# Substitutions in a minibinder against a bacterial HTH arsR-type domain-containing protein

The target is a bacterial HTH arsR-type domain-containing protein.

Target sequence: MPDNVVRRDTVADTSDDLFRALADPTRRRIMDLLAERGSLTVSELAAQFPDLVASGISKHLMALRATGLVTAARQGRHQLYTIDADAMSRALVPWLARYETYWAGALTRLREAAVEPDGGDAGTL

Starting binder: MSEEVIEEIEEELELLRRILWLLRIIIRFAGGARSSEIRRIEERYEEEYRELSRYLRRARRRAR

Backbone model:
């Protein structure tokens, strides 16, 4: 049962899309390959995933592109996919700033709930 | 100590894991000063991950 903890409203759903896109291990491996090679076509990526067909790779690339993590540039008849580290930073950094504020409070509450019931007679001595 | 606390900690660890992976990708591709700034942030979240993992282990022992 997925809960409905939406960290952002629907108007700018970019960070939620980012995390959803990168939860998939295949998409993470695509990102690693792009980092190593710079840019790759769908056919070149498909060669690295012999268990997937090219349409499966295209779907993963579309998901990554929708979040801004990769860009596609035309080269002849092919699309070359490349990581957009600047776009990744723009999508992630504001979310991290909000998360750090939320997390500092949340960690304190989790520590108190997990470790210490109130009334522990701190001093006794 | 409730199962709700354990589930909450597990959810936060999963979120931290996703954040750490994103930071590591950015570190690999970003150049210059941005890379070193992001690495400092990654190190902080890695420490938070370890800290919360300790609390999860304590919470699980108490639930037994």
């Amino acid at each position: 049962m997925p809960d409905n903890v939406v960290r952002r409203d629907t108007v700018a759903d970019t960070s939620d899309d980012l995390f959803r896109a990168l939860a998939d291990p295949t998409r993470r491996r695509i990102m690693d390959l792009l980092a190593e090679r710079g840019s790759l076509t769908v056919s070149e990526l498909a060669a690295q995933f012999p268990d997937l067909v090219a349409s499966g790779i295209s779907k993963h690339l579309m998901a990554l592109r929708a979040t801004g993590l990769v860009t596609a540039a035309r080269q002849g008849r092919h699309q070359l996919y490349t990581i957009d580290a600047d776009a990744m930073s723009r999508a992630l950094v504001p979310w991290l700033a909000r998360y750090e504020t939320y997390w500092a409070g949340a960690l304190t509450r989790l520590r108190e709930a997990a470790v210490e019931p109130d009334g522990g007679d701190a001093g006794t001595l | 100590m409730s199962e709700e606390v354990i589930e909450e900690i597990e959810e936060e660890l999963e979120l931290l894991r996703r954040i750490l992976w994103l930071l590591r990708i950015i570190i690999r591709f970003a150049g210059g000063a941005r890379s070193s700034e992001i690495r400092r942030i990654e190190e902080r979240y890695e420490e938070e991950y370890r800290e919360l993992s300790r609390y999860l282990r304590r919470a699980r022992r108490r639930a037994r």

All structures and outcomes here are computed rather than measured, with each effect judged by comparing the scores of predicted interfaces.

## p.Glu12Leu

Predicted binding is essentially unchanged by p.Glu12Leu. Glu12, in the binder's first helix, rests against target Trp103, but the new complex cannot be modelled reliably, so the leucine's contacts are unknown. The starting binder remains the working design.

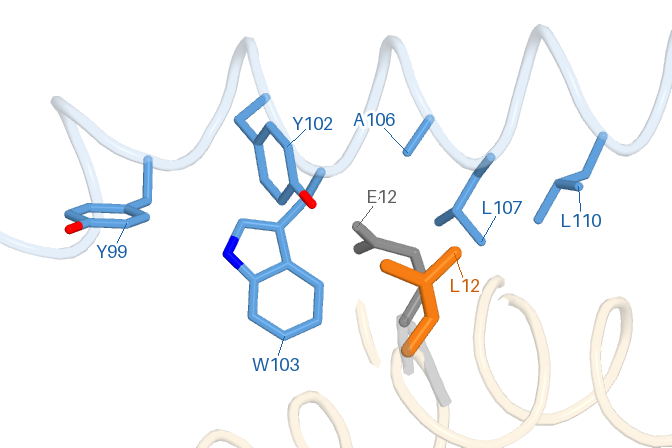
Binder p.Glu12Leu, with the old side chain in gray, the new in orange, and target residues including Tyr102 and Trp103 in blue. In every panel, a dashed line is a polar contact in that particular model; the text counts only contacts that most of the models share.

## p.Arg28Leu

The first-helix substitution p.Arg28Leu is expected to hurt and is dropped. Binder Arg28 only grazes target Ala35 and Glu36. Leucine may suit this acidic edge poorly, although the new pose is too uncertain to show why.

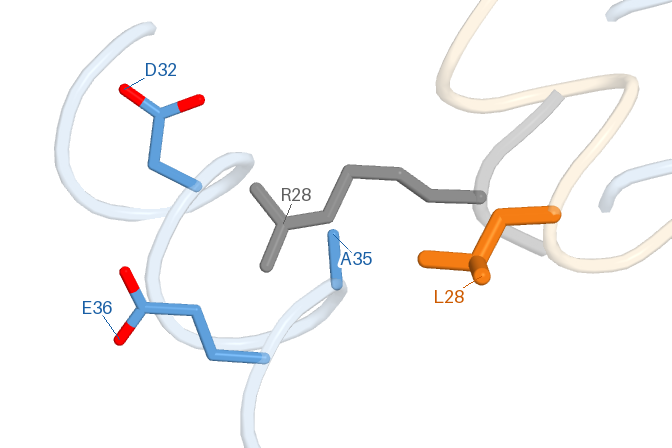
Binder p.Arg28Leu beside target Asp32, Ala35 and Glu36.

## p.Arg28Lys

With p.Arg28Lys, predicted binding is improved. Lysine keeps the positive charge and replaces arginine's glancing contact with a hydrogen bond to the backbone of target Ala35. Binder Tyr45 also gains a hydrogen bond to target Glu100. Either may contribute, and Lys28 enters the working design.

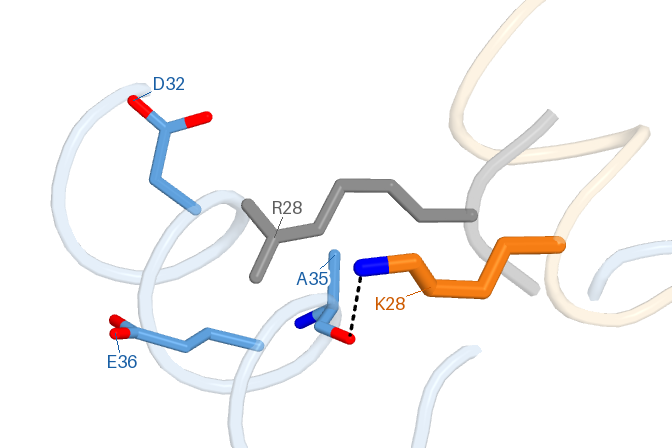
Binder p.Arg28Lys beside target Asp32, Ala35 and Glu36.

## p.Ile38Phe and p.Glu48Leu

The second-helix pair p.Ile38Phe and p.Glu48Leu is predicted to be tolerated, without benefit. Phenylalanine sits more firmly than isoleucine against target Ser89 and Val93, while leucine reaches target Leu107 but cannot keep glutamate's hydrogen bond to Trp103. Binder Tyr45 also loses its bond to target Glu100, so added packing and lost polar contacts may cancel. Neither substitution is kept.

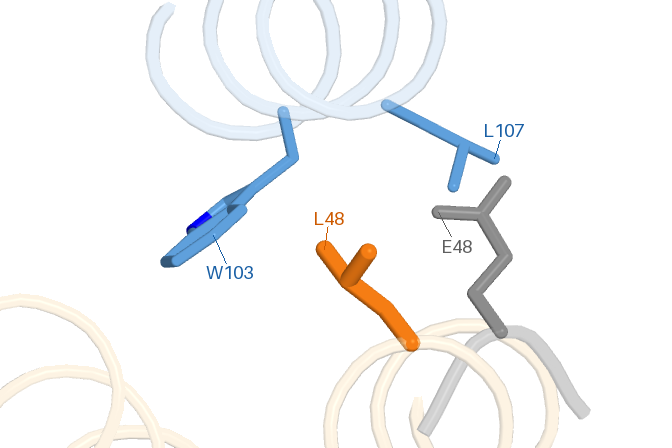
Binder p.Glu48Leu with target Trp103 and Leu107.

## p.Glu12Leu and p.Glu48Arg

Combining p.Glu12Leu with p.Glu48Arg gives a predicted gain, and both are carried forward. Binder Leu12 stays against target Trp103, without glutamate's hydrogen bond to Tyr99. Binder position 48 trades its contacts with target Trp103 for a salt bridge to Glu100 and packing against Leu107. Since Leu12 alone is neutral in the starting binder, the charge reversal is the likelier cause, though it is not tested separately.

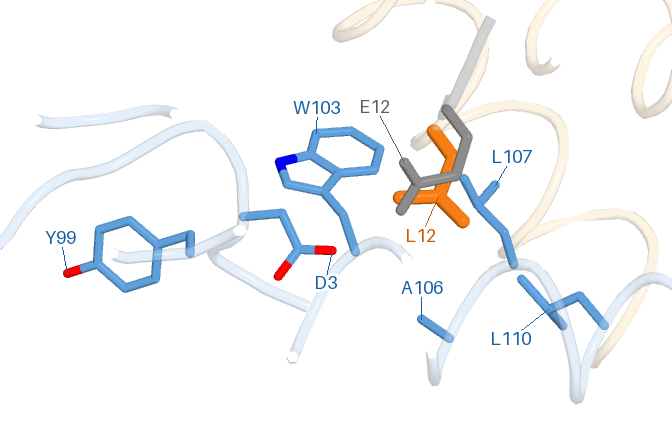
Binder p.Glu12Leu among target residues including Tyr99, Trp103 and Leu107.

## p.Phe29Val and p.Arg44Gln

The design with p.Phe29Val and p.Arg44Gln is superior by the score and becomes the working design. Near the end of the first helix, the smaller valine still meets target Ala35 and Ile83, exchanging Gly38 for Ala85. Binder Gln44 gives up arginine's salt bridge to target Glu100, and binder Lys28 loses its hydrogen bond. Valine may fit more easily, but the contacts do not clearly explain the gain.

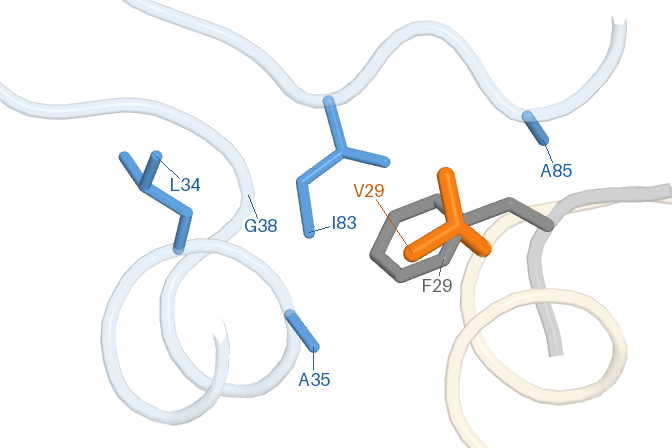
Binder p.Phe29Val near target residues including Ala35, Ile83 and Ala85.

## p.Glu37Leu and p.Ala59Val

Together, p.Glu37Leu and p.Ala59Val reduce predicted binding and are discarded. Neither second-helix position touches the target consistently, before or after. The effect may be indirect, as binder Val5, Glu8 and Leu15 lose contact with target Ala113, Leu110 and Trp103, respectively.

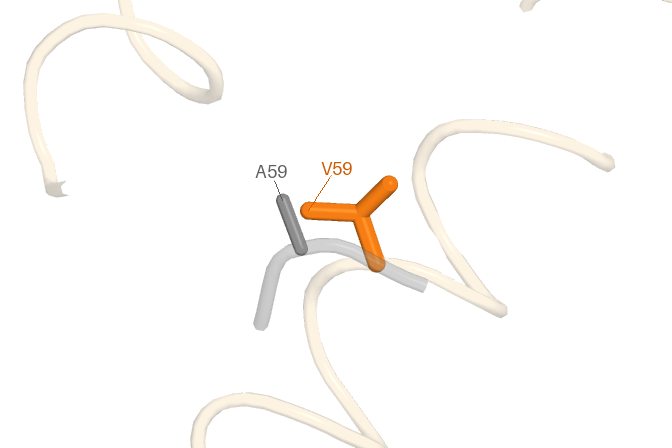
Binder p.Ala59Val, with no target residue near enough to draw.

## p.Leu12Asn, p.Leu15Ile and p.Lys28Arg

A predicted loss follows p.Leu12Asn, p.Leu15Ile and p.Lys28Arg, so the working design stands. Binder Leu12 lies against target Tyr102 and Trp103, whereas polar asparagine makes only faint contacts. Binder position 15 shifts from target Trp103 to Trp95 and Tyr99, and the arginine adds target Glu36 to lysine's Ala35 contact. Poorer coverage of target Trp103 is a plausible cause.

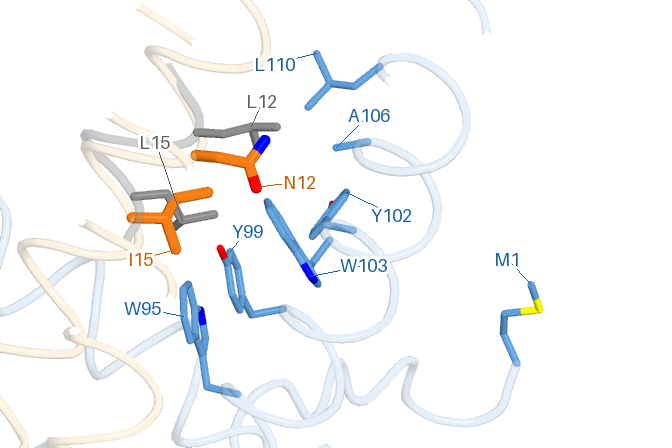
Binder p.Leu12Asn and p.Leu15Ile with target residues including Trp95, Tyr99, Tyr102 and Trp103.

## p.Lys28Arg, p.Arg48Glu and p.Tyr55Asn

The set p.Lys28Arg, p.Arg48Glu and p.Tyr55Asn is predicted to be damaging and is not kept. Binder position 28 still touches target Ala35. Glutamate at 48, however, forfeits the salt bridge to target Glu100 and the packing against Trp103 and Leu107. The short asparagine loses tyrosine's contacts with target Leu110, Arg111 and Ala114. These second-helix losses probably account for the result.

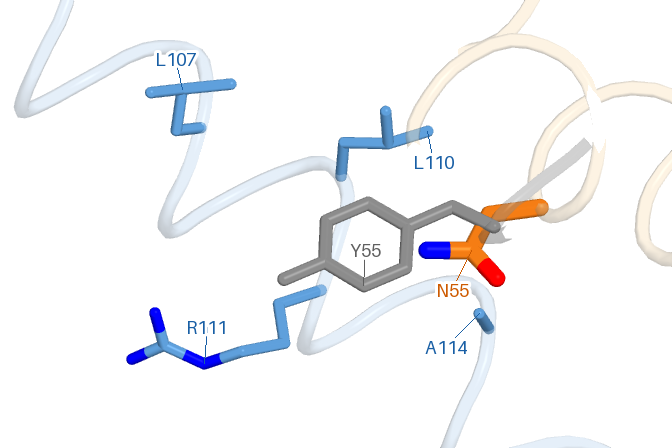
Binder p.Tyr55Asn with target Leu107, Leu110, Arg111 and Ala114.

## p.Tyr55Ile

On its own, p.Tyr55Ile leaves predicted binding about the same and is not adopted. Of tyrosine's three target partners, isoleucine retains only Arg111, which also gains a salt bridge from binder Glu51. The aromatic ring appears dispensable.

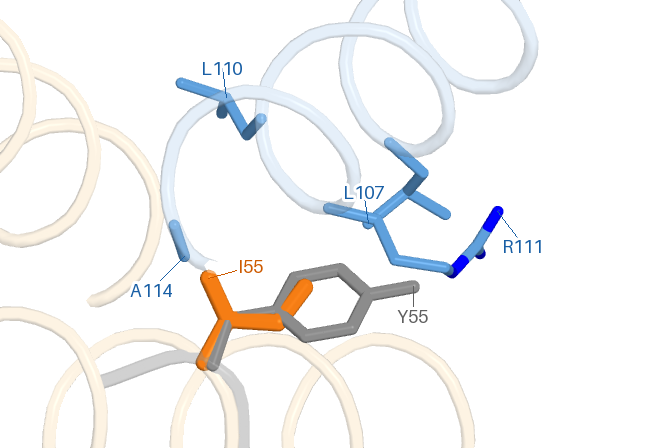
Binder p.Tyr55Ile with target Leu107, Leu110, Arg111 and Ala114.

## p.Leu16Ser and p.Tyr55Leu

The design carrying p.Leu16Ser and p.Tyr55Leu is inferior by the score and is set aside. Serine replaces leucine's packing against target Trp103 with a hydrogen bond to Tyr99. Binder Leu55 keeps only target Arg111, much like the tolerated isoleucine. This points to lost nonpolar contact at binder position 16, without proving it.

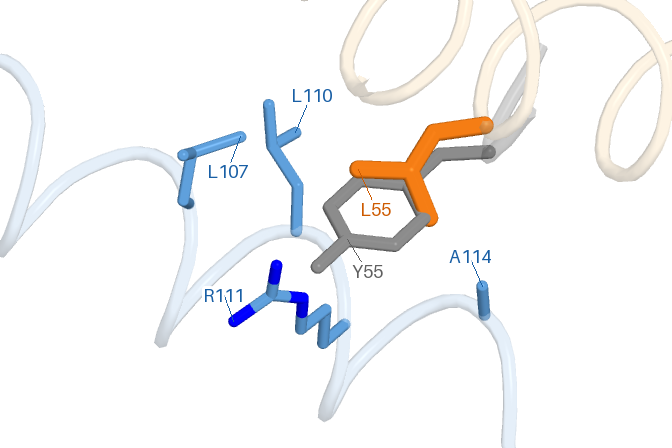
Binder p.Tyr55Leu with target Leu107, Leu110, Arg111 and Ala114.

## p.Arg34Met, p.Ile38Val and p.Tyr45Pro

Predicted binding is greatly reduced by p.Arg34Met, p.Ile38Val and p.Tyr45Pro, and none is retained. In the working design, Arg34 pairs with target Asp86, Ile38 brushes target Ser89 and Val93, and Tyr45 engages target Leu96, Glu100 and Trp103. The new complex has no trustworthy model, but methionine cannot form the salt bridge, and proline probably disrupts the second helix.

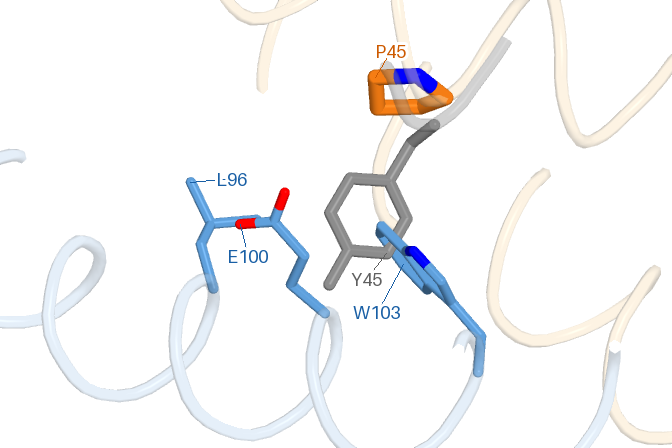
Binder p.Tyr45Pro with target Leu96, Glu100 and Trp103.

## p.Val5Ile and p.Leu16Lys

Pairing p.Val5Ile with p.Leu16Lys brings a large predicted loss, and both are dropped. Binder Val5 rests on target Ala113, which isoleucine only skims. Lysine keeps leucine's contact with target Trp103 and hydrogen-bonds to Tyr99, while binder Leu15 and Leu22 lose target Trp103 and Phe19, respectively. As with serine, a polar group at position 16 may suit this aromatic surface poorly.

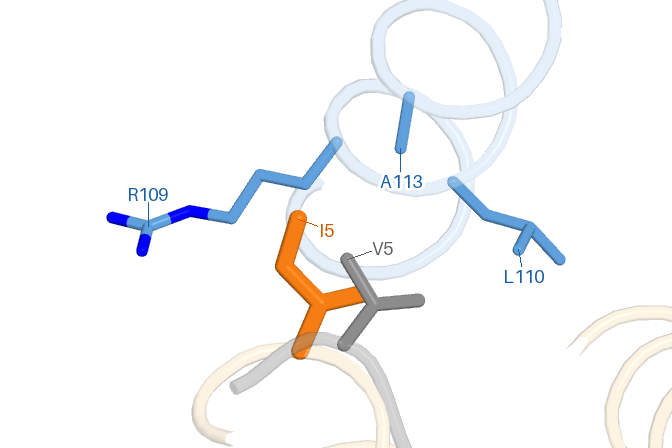
Binder p.Val5Ile near target Arg109, Leu110 and Ala113, with the old binder laid onto the new pose.

## p.Leu15Gln and p.Ile41Arg

The substitutions p.Leu15Gln and p.Ile41Arg are jointly expected to hurt, leaving the working design as it is. Glutamine meets target Phe19 and Tyr99 instead of Trp103, and arginine swaps isoleucine's packing against target Val93 for a marginal touch on Leu96. Binder Leu22 also loses target Phe19 and Leu92, suggesting a loosened hydrophobic centre.

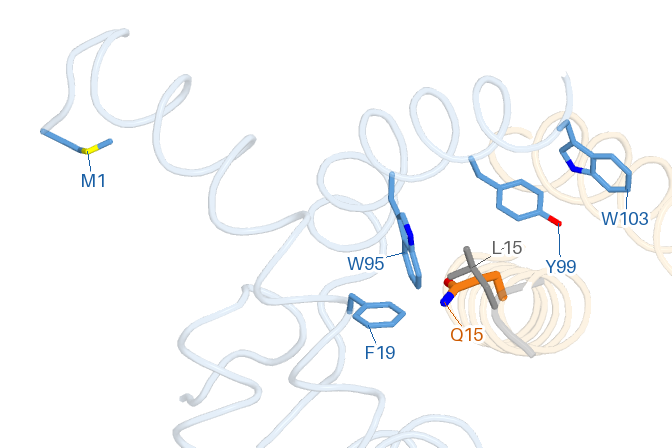
Binder p.Leu15Gln among target residues including Phe19, Tyr99 and Trp103.

## p.Leu22Ile, p.Ala30Met and p.Tyr55Ile

The combination of p.Leu22Ile, p.Ala30Met and p.Tyr55Ile is predicted to be advantageous and joins the working design. Binder Ile22 preserves leucine's contacts with target Leu18, Phe19, Leu22 and Leu92. Methionine lies against target Ala85 and Asp86, where alanine scarcely reaches Ala85. Binder Ile55 keeps target Leu110 and Arg111, and binder Glu51 again pairs with that arginine. Methionine's longer reach may explain the gain, but no design isolates it.

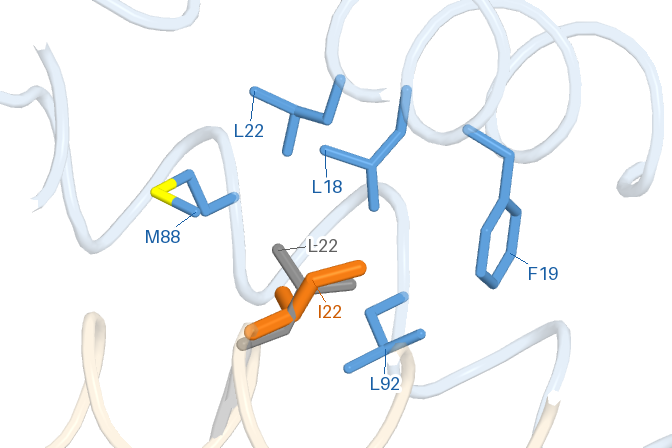
Binder p.Leu22Ile with target Leu18, Phe19, Leu22, Met88 and Leu92.

## p.Arg18Asp and p.Ala59Val

Predicted binding is about unchanged with p.Arg18Asp and p.Ala59Val, so neither is taken up. Binder Arg18 touches target Phe19 and sits near the like-charged target Arg28, with which aspartate forms a salt bridge. Valine adds a contact with target Ala114 that alanine lacks. These seemingly favorable contacts do not explain the flat result.

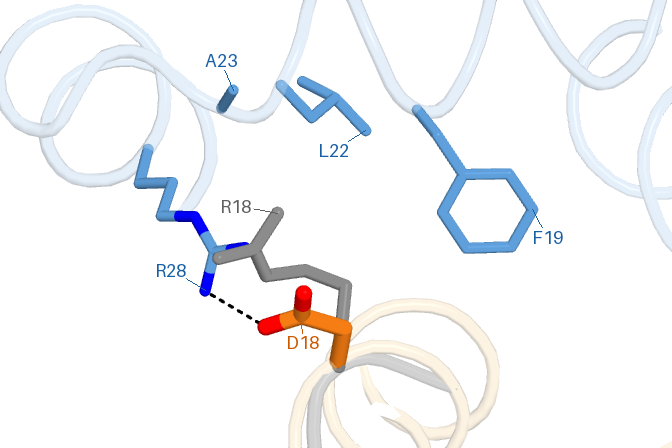
Binder p.Arg18Asp with target Phe19, Leu22, Ala23 and Arg28.

## p.Ile22Val and p.Ile26Val

With p.Ile22Val and p.Ile26Val, the design is far inferior by the score and is discarded. Each side chain loses just one carbon, yet binder Val22 keeps only Leu92 of its four target partners, and Val26 keeps target Met88 but loses Ser89. The valines are probably too short to fill this largely hydrophobic patch.

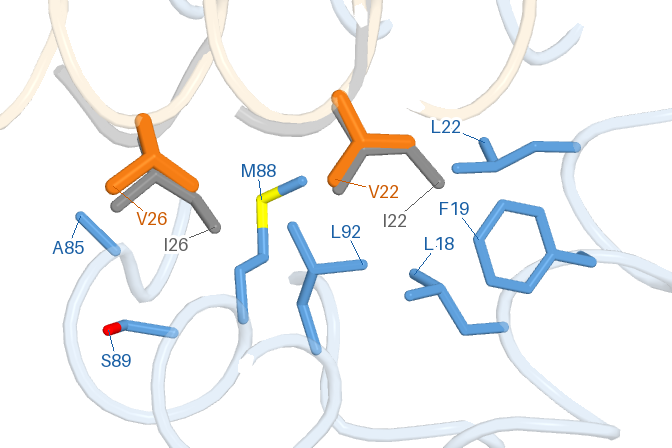
Binder p.Ile22Val and p.Ile26Val with target residues including Phe19, Met88, Ser89 and Leu92.

## p.Val5Tyr, p.Trp21Val and p.Met30His

Introducing p.Val5Tyr, p.Trp21Val and p.Met30His is predicted to be severely damaging, and none is kept. Tyrosine retains target Ala113 and adds a hydrogen bond to the Leu110 backbone, while histidine retains target Ala85 and hydrogen-bonds to Asp86. Binder Trp21, however, spans target Leu22, Arg28, Met31 and Asp32, with a hydrogen bond to the last, whereas valine hardly reaches target Arg28. Losing the broad indole ring likely outweighs the new bonds.

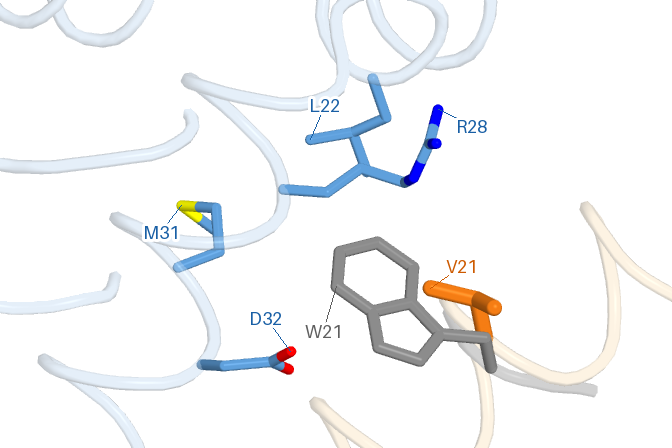
Binder p.Trp21Val with target Leu22, Arg28, Met31 and Asp32.

## The final design

The best design carries p.Glu12Leu, p.Leu22Ile, p.Arg28Lys, p.Phe29Val, p.Ala30Met, p.Arg44Gln, p.Glu48Arg and p.Tyr55Ile. It is far superior to the start by the score, and its interface is modelled with confidence.

Final binder: MSEEVIEEIEELLELLRRILWILRIIIKVMGGARSSEIRRIEEQYEERYRELSRILRRARRRAR

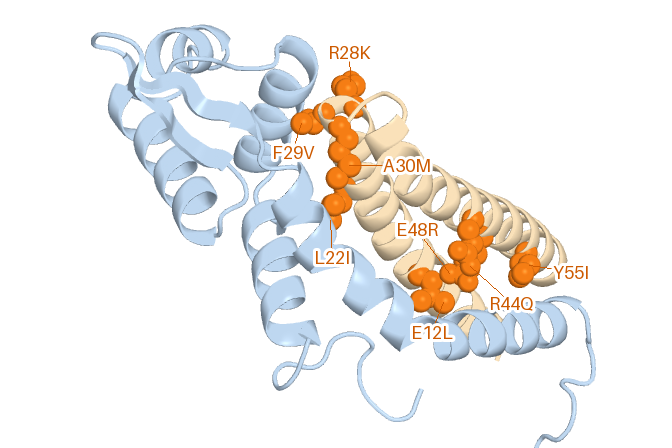
The final complex, with the target pale blue, the binder pale orange and side chains that differ from the start as orange spheres.

## What the predictions favor

The predictions favor broad nonpolar coverage by the binder's first helix, though most evidence comes from grouped substitutions. Leucines at 12, 15 and 16 surround target Trp103, and a tryptophan at 21 spans target Leu22, Arg28, Met31 and Asp32. Leucine or isoleucine at 22 and isoleucine at 26 fill the patch around target Phe19, Met88 and Leu92. At the helix end, the favored designs have lysine at 28, valine at 29 and methionine at 30.

On the second helix, they pair binder Arg34, Arg48 and Glu51 with the opposite charges of target Asp86, Glu100 and Arg111. Binder Ile41 and Tyr45 add packing, and position 55 accepts tyrosine or isoleucine.

The predictions disfavor designs that shrink binder positions 21, 22 and 26, replace the leucines around target Trp103 with polar residues, or put proline within the second helix. Extra hydrogen bonds do not appear to make up for lost hydrophobic packing on this target.